# Minibinder substitutions against a gammaproteobacterial esterase

The target was an esterase from Gammaproteobacteria.

Target sequence: MKPLLVYLHGLNSSSQSRKAIQTVEYVQQHHMEVELWVPDLPVFPSDIIQCLQSHLKKSINQRDIYIIGSSLGGFLGTWLLDWLVNNRHQQKVRLVLINPAVVPHERFEAFLGPQKNYHTGADWVMTEEYVEQLLLLEVEPAPSPENTLLLVQTGDETLDYRLAVDKYKECRAIVQEGGTHAFDHFEDILPEVFDFLTSV

Starting minibinder: GAVEALIAELSRRYSVRIRRRFRNGYLYEVRDASGRIVVALALSDSERRRAVVRTNADGEFASVGAPAEDFKDKALALVVEMLRR

The two are predicted to dock like this:
Amino acid sequence: MKPLLVYLHGLNSSSQSRKAIQTVEYVQQHHMEVELWVPDLPVFPSDIIQCLQSHLKKSINQRDIYIIGSSLGGFLGTWLLDWLVNNRHQQKVRLVLINPAVVPHERFEAFLGPQKNYHTGADWVMTEEYVEQLLLLEVEPAPSPENTLLLVQTGDETLDYRLAVDKYKECRAIVQEGGTHAFDHFEDILPEVFDFLTSV
Amino acid sequence: GAVEALIAELSRRYSVRIRRRFRNGYLYEVRDASGRIVVALALSDSERRRAVVRTNADGEFASVGAPAEDFKDKALALVVEMLRR
């Protein structure tokens, strides 16, 4: 079976995020032999985990799995890598992290209350239980570091990039001076992302 | 309190260790006799006490909230049920 490429978007985002679209376009433009899965993630972490587990169960021990995670999607991607290792997935797994959240539960305590999805406009409420569910998904230390590529821009105005550099210090990293949380010029780094994902 | 009573009860059969403090509570790792984590447990002591439980084996989530007087029994029942899976 072809490798499965999973894109995990961040908080209040969707499959329509600019980086998700750029990733899909790169795959199409380069005629890459991968199957894409770019879901609109459910809101609550327990629902996200059910979604990921239900979809990926049939891929365990069947195919290579490539994961790209942005921001909160990077936190979730780290959990997903750990879950695949614990389920003894033997085919290749690669994880690319884009400005990942490291301890989102600490930051999100300041955001409790009303939220709105940037793309759908859907209203929801970030509750203490939401944050507690995220806490239960924290993986320490970073799993399978030889299979992870960290991408951060030091200008990230939303997250402290140094937390990611510390957590993923055993992983290969590309630390770019400047930039933003959205990851400026993401198109330009896609060749390097895919070289890593597809490496032997 | 109710959280302490729950932890005391779990500690009779499991090794229970605080992994991390959070704003309104603690994250616990519950380990069996072999040292394997069987449950991760977030216990919150906010207005309404809450237990959020994830099994290590299958990664299932469950939660329960209750007033202080009911919390230990309800949270323990949830943890026991999750361990049976």

All structures and binding effects described here were computed, not measured.

## The rim of the interface

The first variant combined R23H and S46T in the binder's loops. R23 had rested against target E109 and made a backbone hydrogen bond to it, while binder S46 hydrogen-bonded to target E128. Predicted binding was essentially unchanged, so the starting design remained the incumbent. H23 still engaged E109, whereas T46 had no lasting contact, suggesting that this bond to E128 was dispensable.

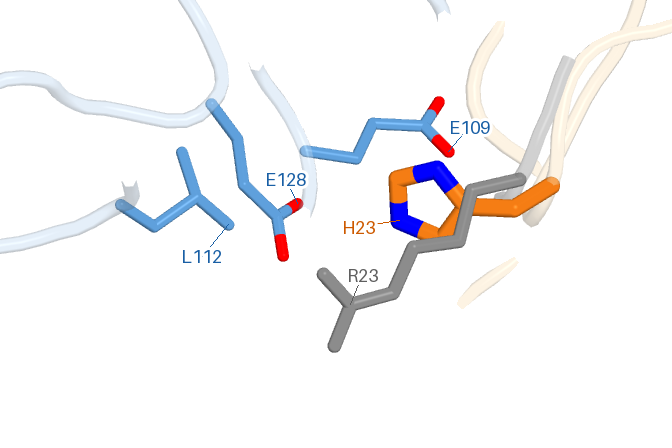
R23H with target E109, L112 and E128, showing the old side chain in gray, the new one in orange and target residues in blue. The close-ups each come from a single predicted structure, whose polar contacts are dashed; the text counts only contacts that most of the models share.

I37F replaced a strand 3 isoleucine that had no regular target partner. It brought a predicted gain and was kept. F37 only grazed target N86, and some contacts elsewhere disappeared, so the contacts did not explain the improvement.

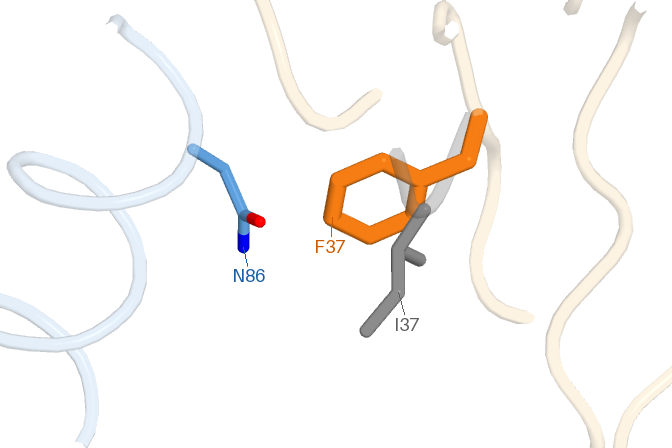
I37F near target N86, with the old binder laid onto the new pose.

## The central strands

V39N and L41F altered strand 3, where V39 lay against target L136 and L41 against target E132 and L135. The pair was predicted to impair binding severely and was dropped. No reliable pose emerged. The larger ring may have crowded the target helix, but neither substitution was isolated.

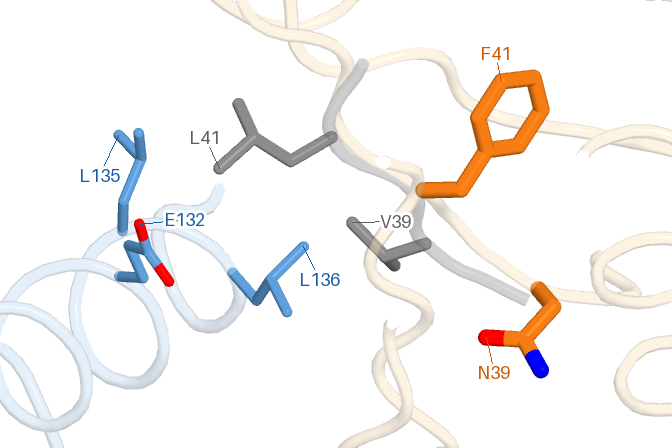
L41F and V39N laid onto the earlier pose, with target E132, L135 and L136.

R50I replaced the strand 4 arginine that formed a salt bridge with target E132. This variant was a far poorer predicted binder, and the incumbent stayed. The complex could not be modelled with confidence, plausibly because isoleucine offered neither the reach nor the charge to pair with glutamate.

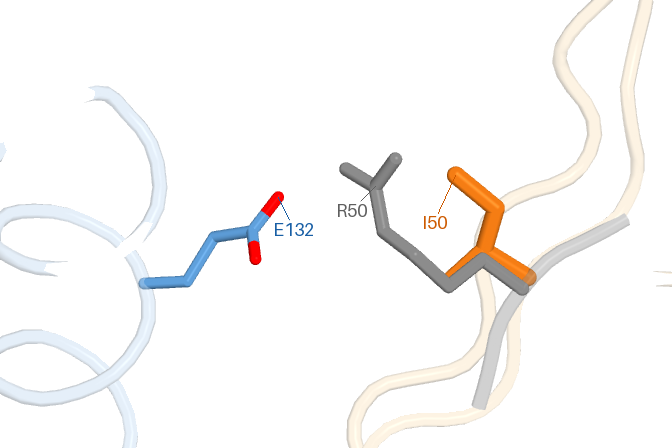
R50I laid onto the earlier pose, beside target E132.

Further along strand 4 came R54F. The arginine had touched target I49, L136 and L137 and hydrogen-bonded to the L136 backbone. The substitution was predicted to improve binding and joined the incumbent. F54 only brushed L136, but the pose shifted: binder R20, F22 and R23 gained packing while V39 and L41 lost it. A ring may have suited this nonpolar patch better than a charge, though its own contact was too light to establish that.

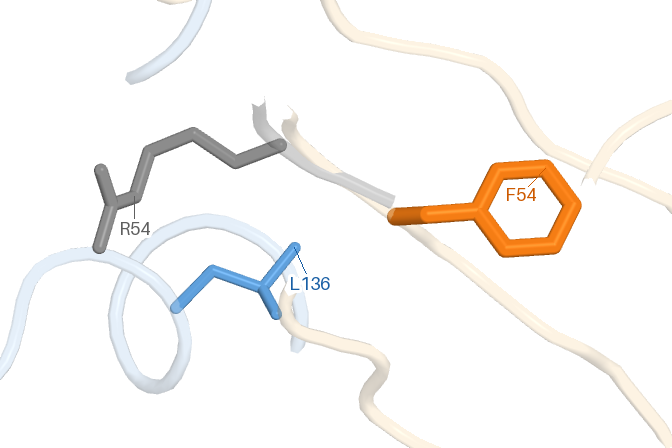
R54F near target L136, with the old binder laid onto the new pose.

S44R lengthened a strand 3 residue that hydrogen-bonded to target E132. The result was a large predicted loss, so serine stayed. R44 formed salt bridges with target E128 and E132, while binder R49 lost its contacts with both. The new arginine may simply have displaced an existing partner at an already crowded site.

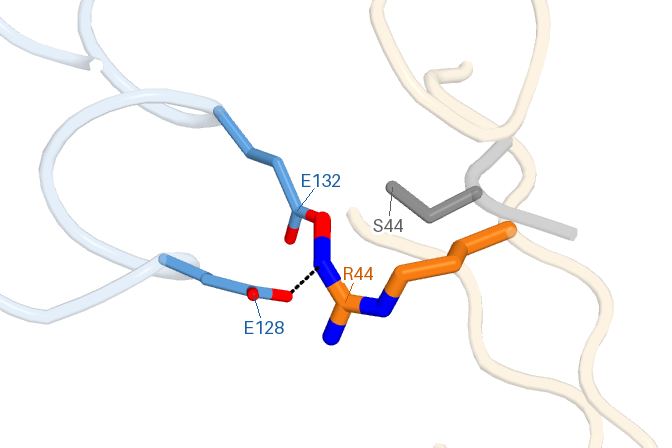
S44R with target E128 and E132.

## Across the sheet and behind it

F22M and R23K changed the end of strand 1 and the following loop. F22 had pressed against target E132 and L135; R23 had touched target E109 and paired with E128. Expected to be a weaker binder, the variant was set aside. In a shifted pose, M22 retained only L135 and K23 had no persistent partner. Preserving hydrophobicity and charge was apparently not enough, though either substitution could have been responsible.

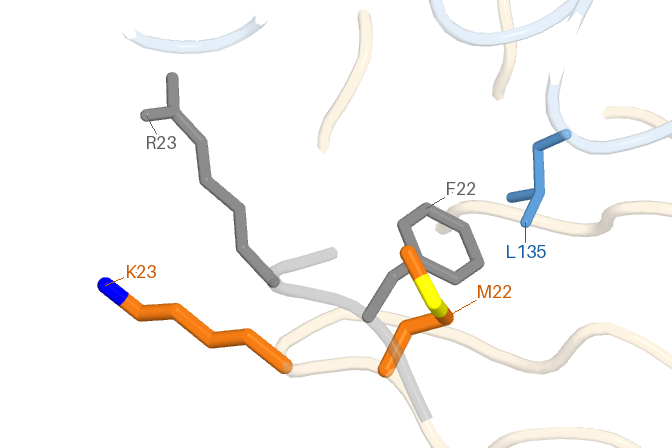
F22M and R23K with target L135, the old binder laid onto the new pose.

V39N was next paired with V52R on strand 4. Neither valine consistently touched the target in this incumbent. Together they were predicted to be very harmful and were not adopted. With no dependable pose, there were no contacts to explain why.

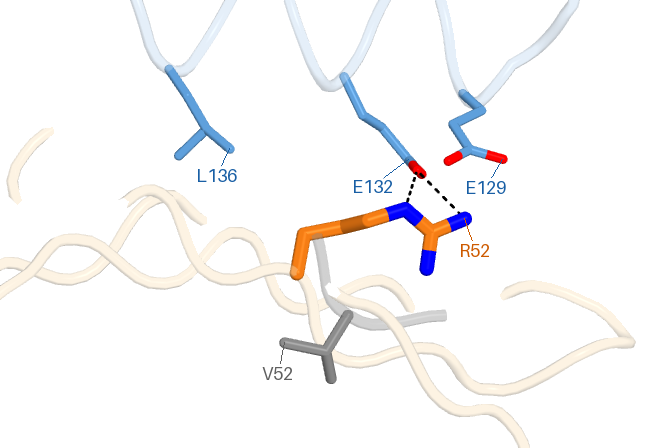
V52R with target E129, E132 and L136.

K74A shortened a helix 2 lysine that lay away from the target. It was predicted to be harmless but offered no advantage, so the incumbent stood. A74 also made no contact, which probably explained the tolerance, although binder R20 picked up target E106 and L135.

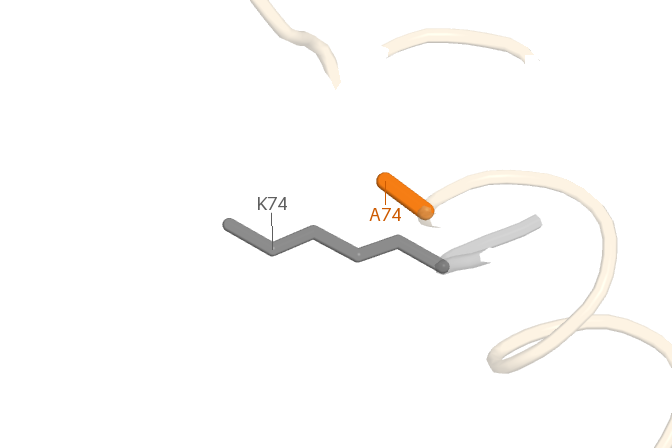
K74A, with no target residue close enough to draw.

R23M came with F61G. R23 had contacted target E109 and E128, while F61 on strand 5 nestled among target S46, I49, Q133, L136 and L137. A steep predicted loss followed, and both were discarded. The binder could not be placed reliably. Removing the ring probably cost much nonpolar packing, and glycine can destabilize strands, but the two substitutions were not separated.

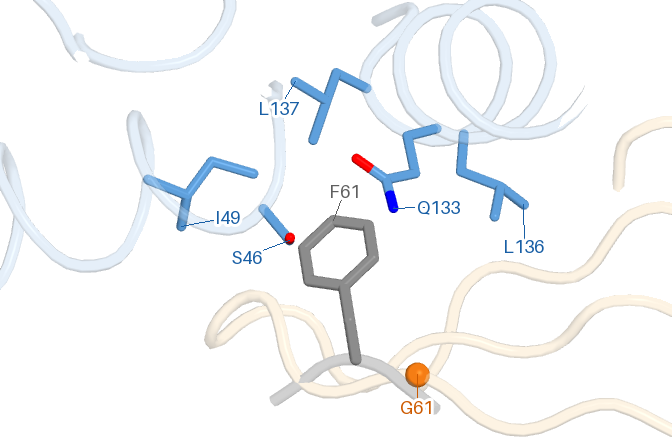
F61G with target S46, I49, Q133, L136 and L137.

## Around strand 4 and its loop

N56S and D58N altered the loop between strands 4 and 5, where N56 lacked a stable partner and D58 just reached target Q53. This variant was a better predicted binder and became the incumbent. S56 made backbone hydrogen bonds to target Q53 and W83, and N58 to target Q50. The pose moved too, restoring contacts for binder V39, L41 and R50 while giving up others. Backbone bonding suggested that the pair helped through loop shape.

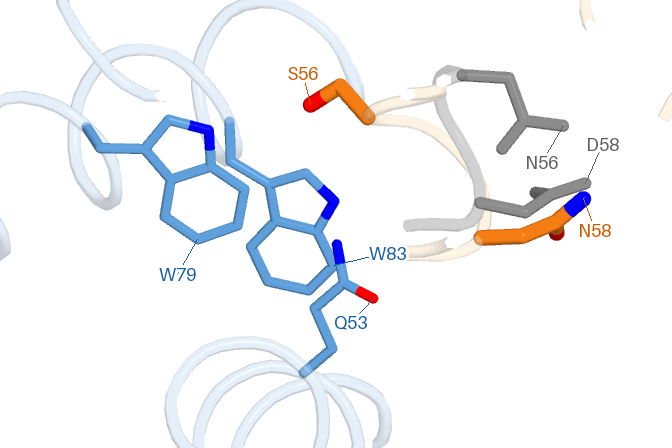
N56S and D58N with target Q53, W79 and W83, the old binder laid onto the new pose.

V39N and V52R were then tried on this incumbent, in which both valines touched target L136. The pair yielded a predicted gain and was carried forward. N39 only skimmed L136, but R52 formed salt bridges with target E129 and E132, and binder R50 added one with target E128. Only N56S and D58N distinguished this from the earlier attempt, so the revised loop may have positioned the sheet for R52 to reach the glutamates.

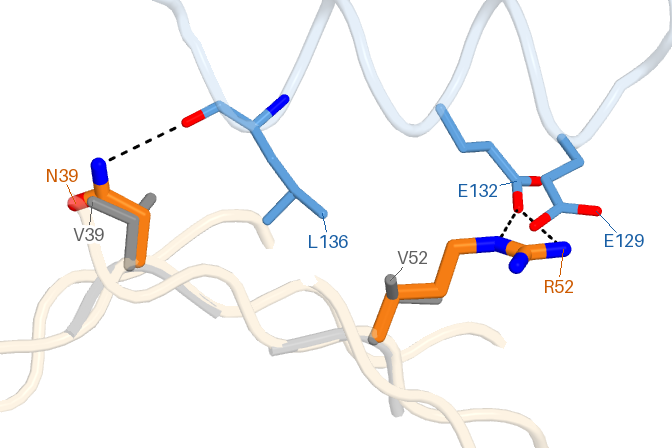
V52R and V39N with target E129, E132 and L136.

## Positions outside the contact face

V80E put a charge on helix 2, replacing a valine with no sustained target contact. The variant was expected to be a much weaker binder and was rejected. E80 did not engage the target either, yet binder R50 lost its salt bridges and binder L27 left target L136. Glutamate may have disturbed the helix's support of the sheet.

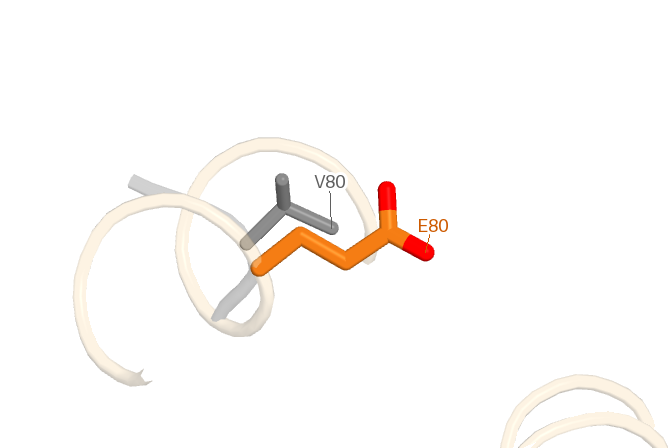
V80E, with no target residue within drawing range.

T55R on strand 4 was combined with K74A; neither original residue held a target contact. The combination was predicted to impair binding greatly, leaving the incumbent in place. No credible pose was found. K74A had been neutral alone, which cast suspicion on the bulky arginine, although that comparison involved an earlier incumbent.

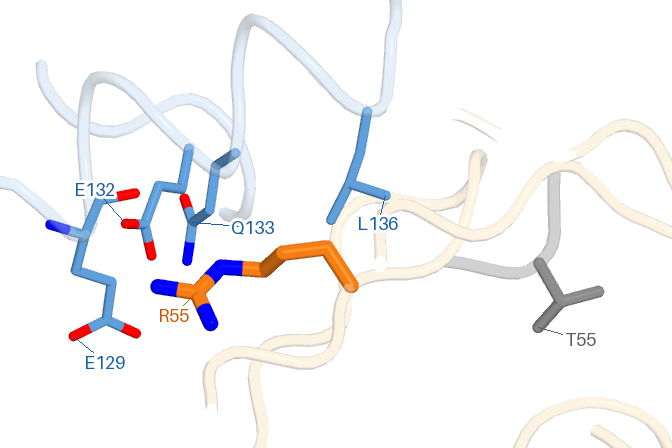
T55R laid onto the earlier pose, with target E129, E132, Q133 and L136.

R85Q changed the binder's C-terminal residue, which had no regular target partner. It was a poorer predicted binder, so arginine was retained. Q85 likewise made no contact, but binder N58 and G59 lost backbone hydrogen bonds to target Q50. No direct contact accounted for this distant effect.

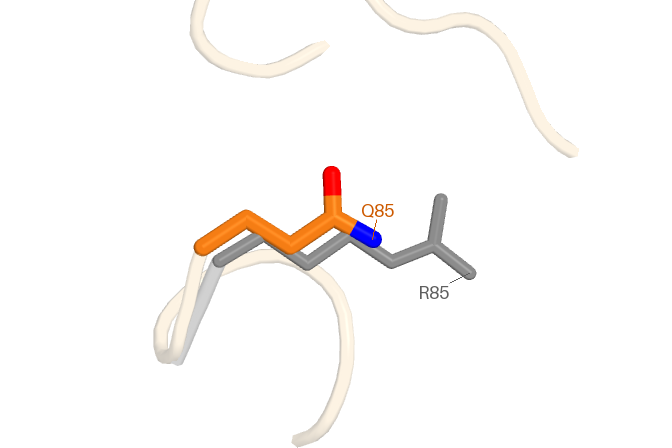
R85Q, with the old binder laid onto the new pose and no target residue near enough to draw.

## The whole interface

The best design carried I37F, V39N, V52R, R54F, N56S and D58N. It was a far better predicted binder than the start, with a confidently modelled interface.

Final sequence: GAVEALIAELSRRYSVRIRRRFRNGYLYEVRDASGRFVNALALSDSERRRARVFTSANGEFASVGAPAEDFKDKALALVVEMLRR

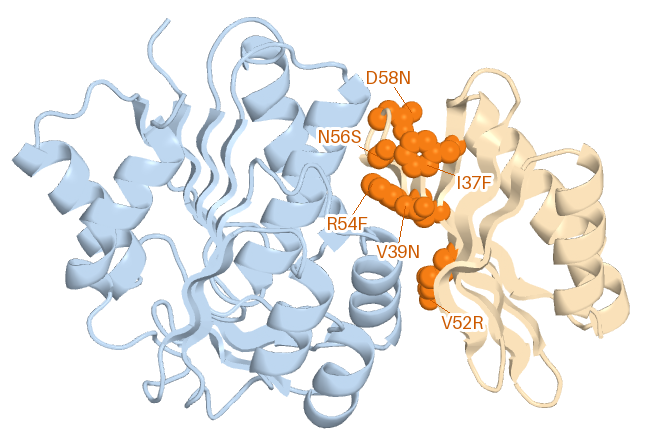
The final complex, with the target pale blue, the binder pale orange and side chains that differ from the start as orange spheres.

The predictions favored a nonpolar sheet face over target L135, L136 and L137, supplied by binder F22, L27, L41, F54 and F61, with F54 ultimately also reaching target I49 and W79. They favored arginines at binder positions 50 and 52 for target E128, E129 and E132, while binder R19 and R20 held target E138. Binder S56, N58 and G59 provided backbone hydrogen bonds to the patch formed by target Q50, Q53 and W83, and the N39/R52 pair helped only with that loop in place.

The predictions argued against replacing binder R50 with isoleucine, adding arginine at 44, or placing glutamate at 80 or glutamine at 85. They also disfavored the combinations that removed the binder's rings at 22 or 61 or enlarged its residues at 41 or 55.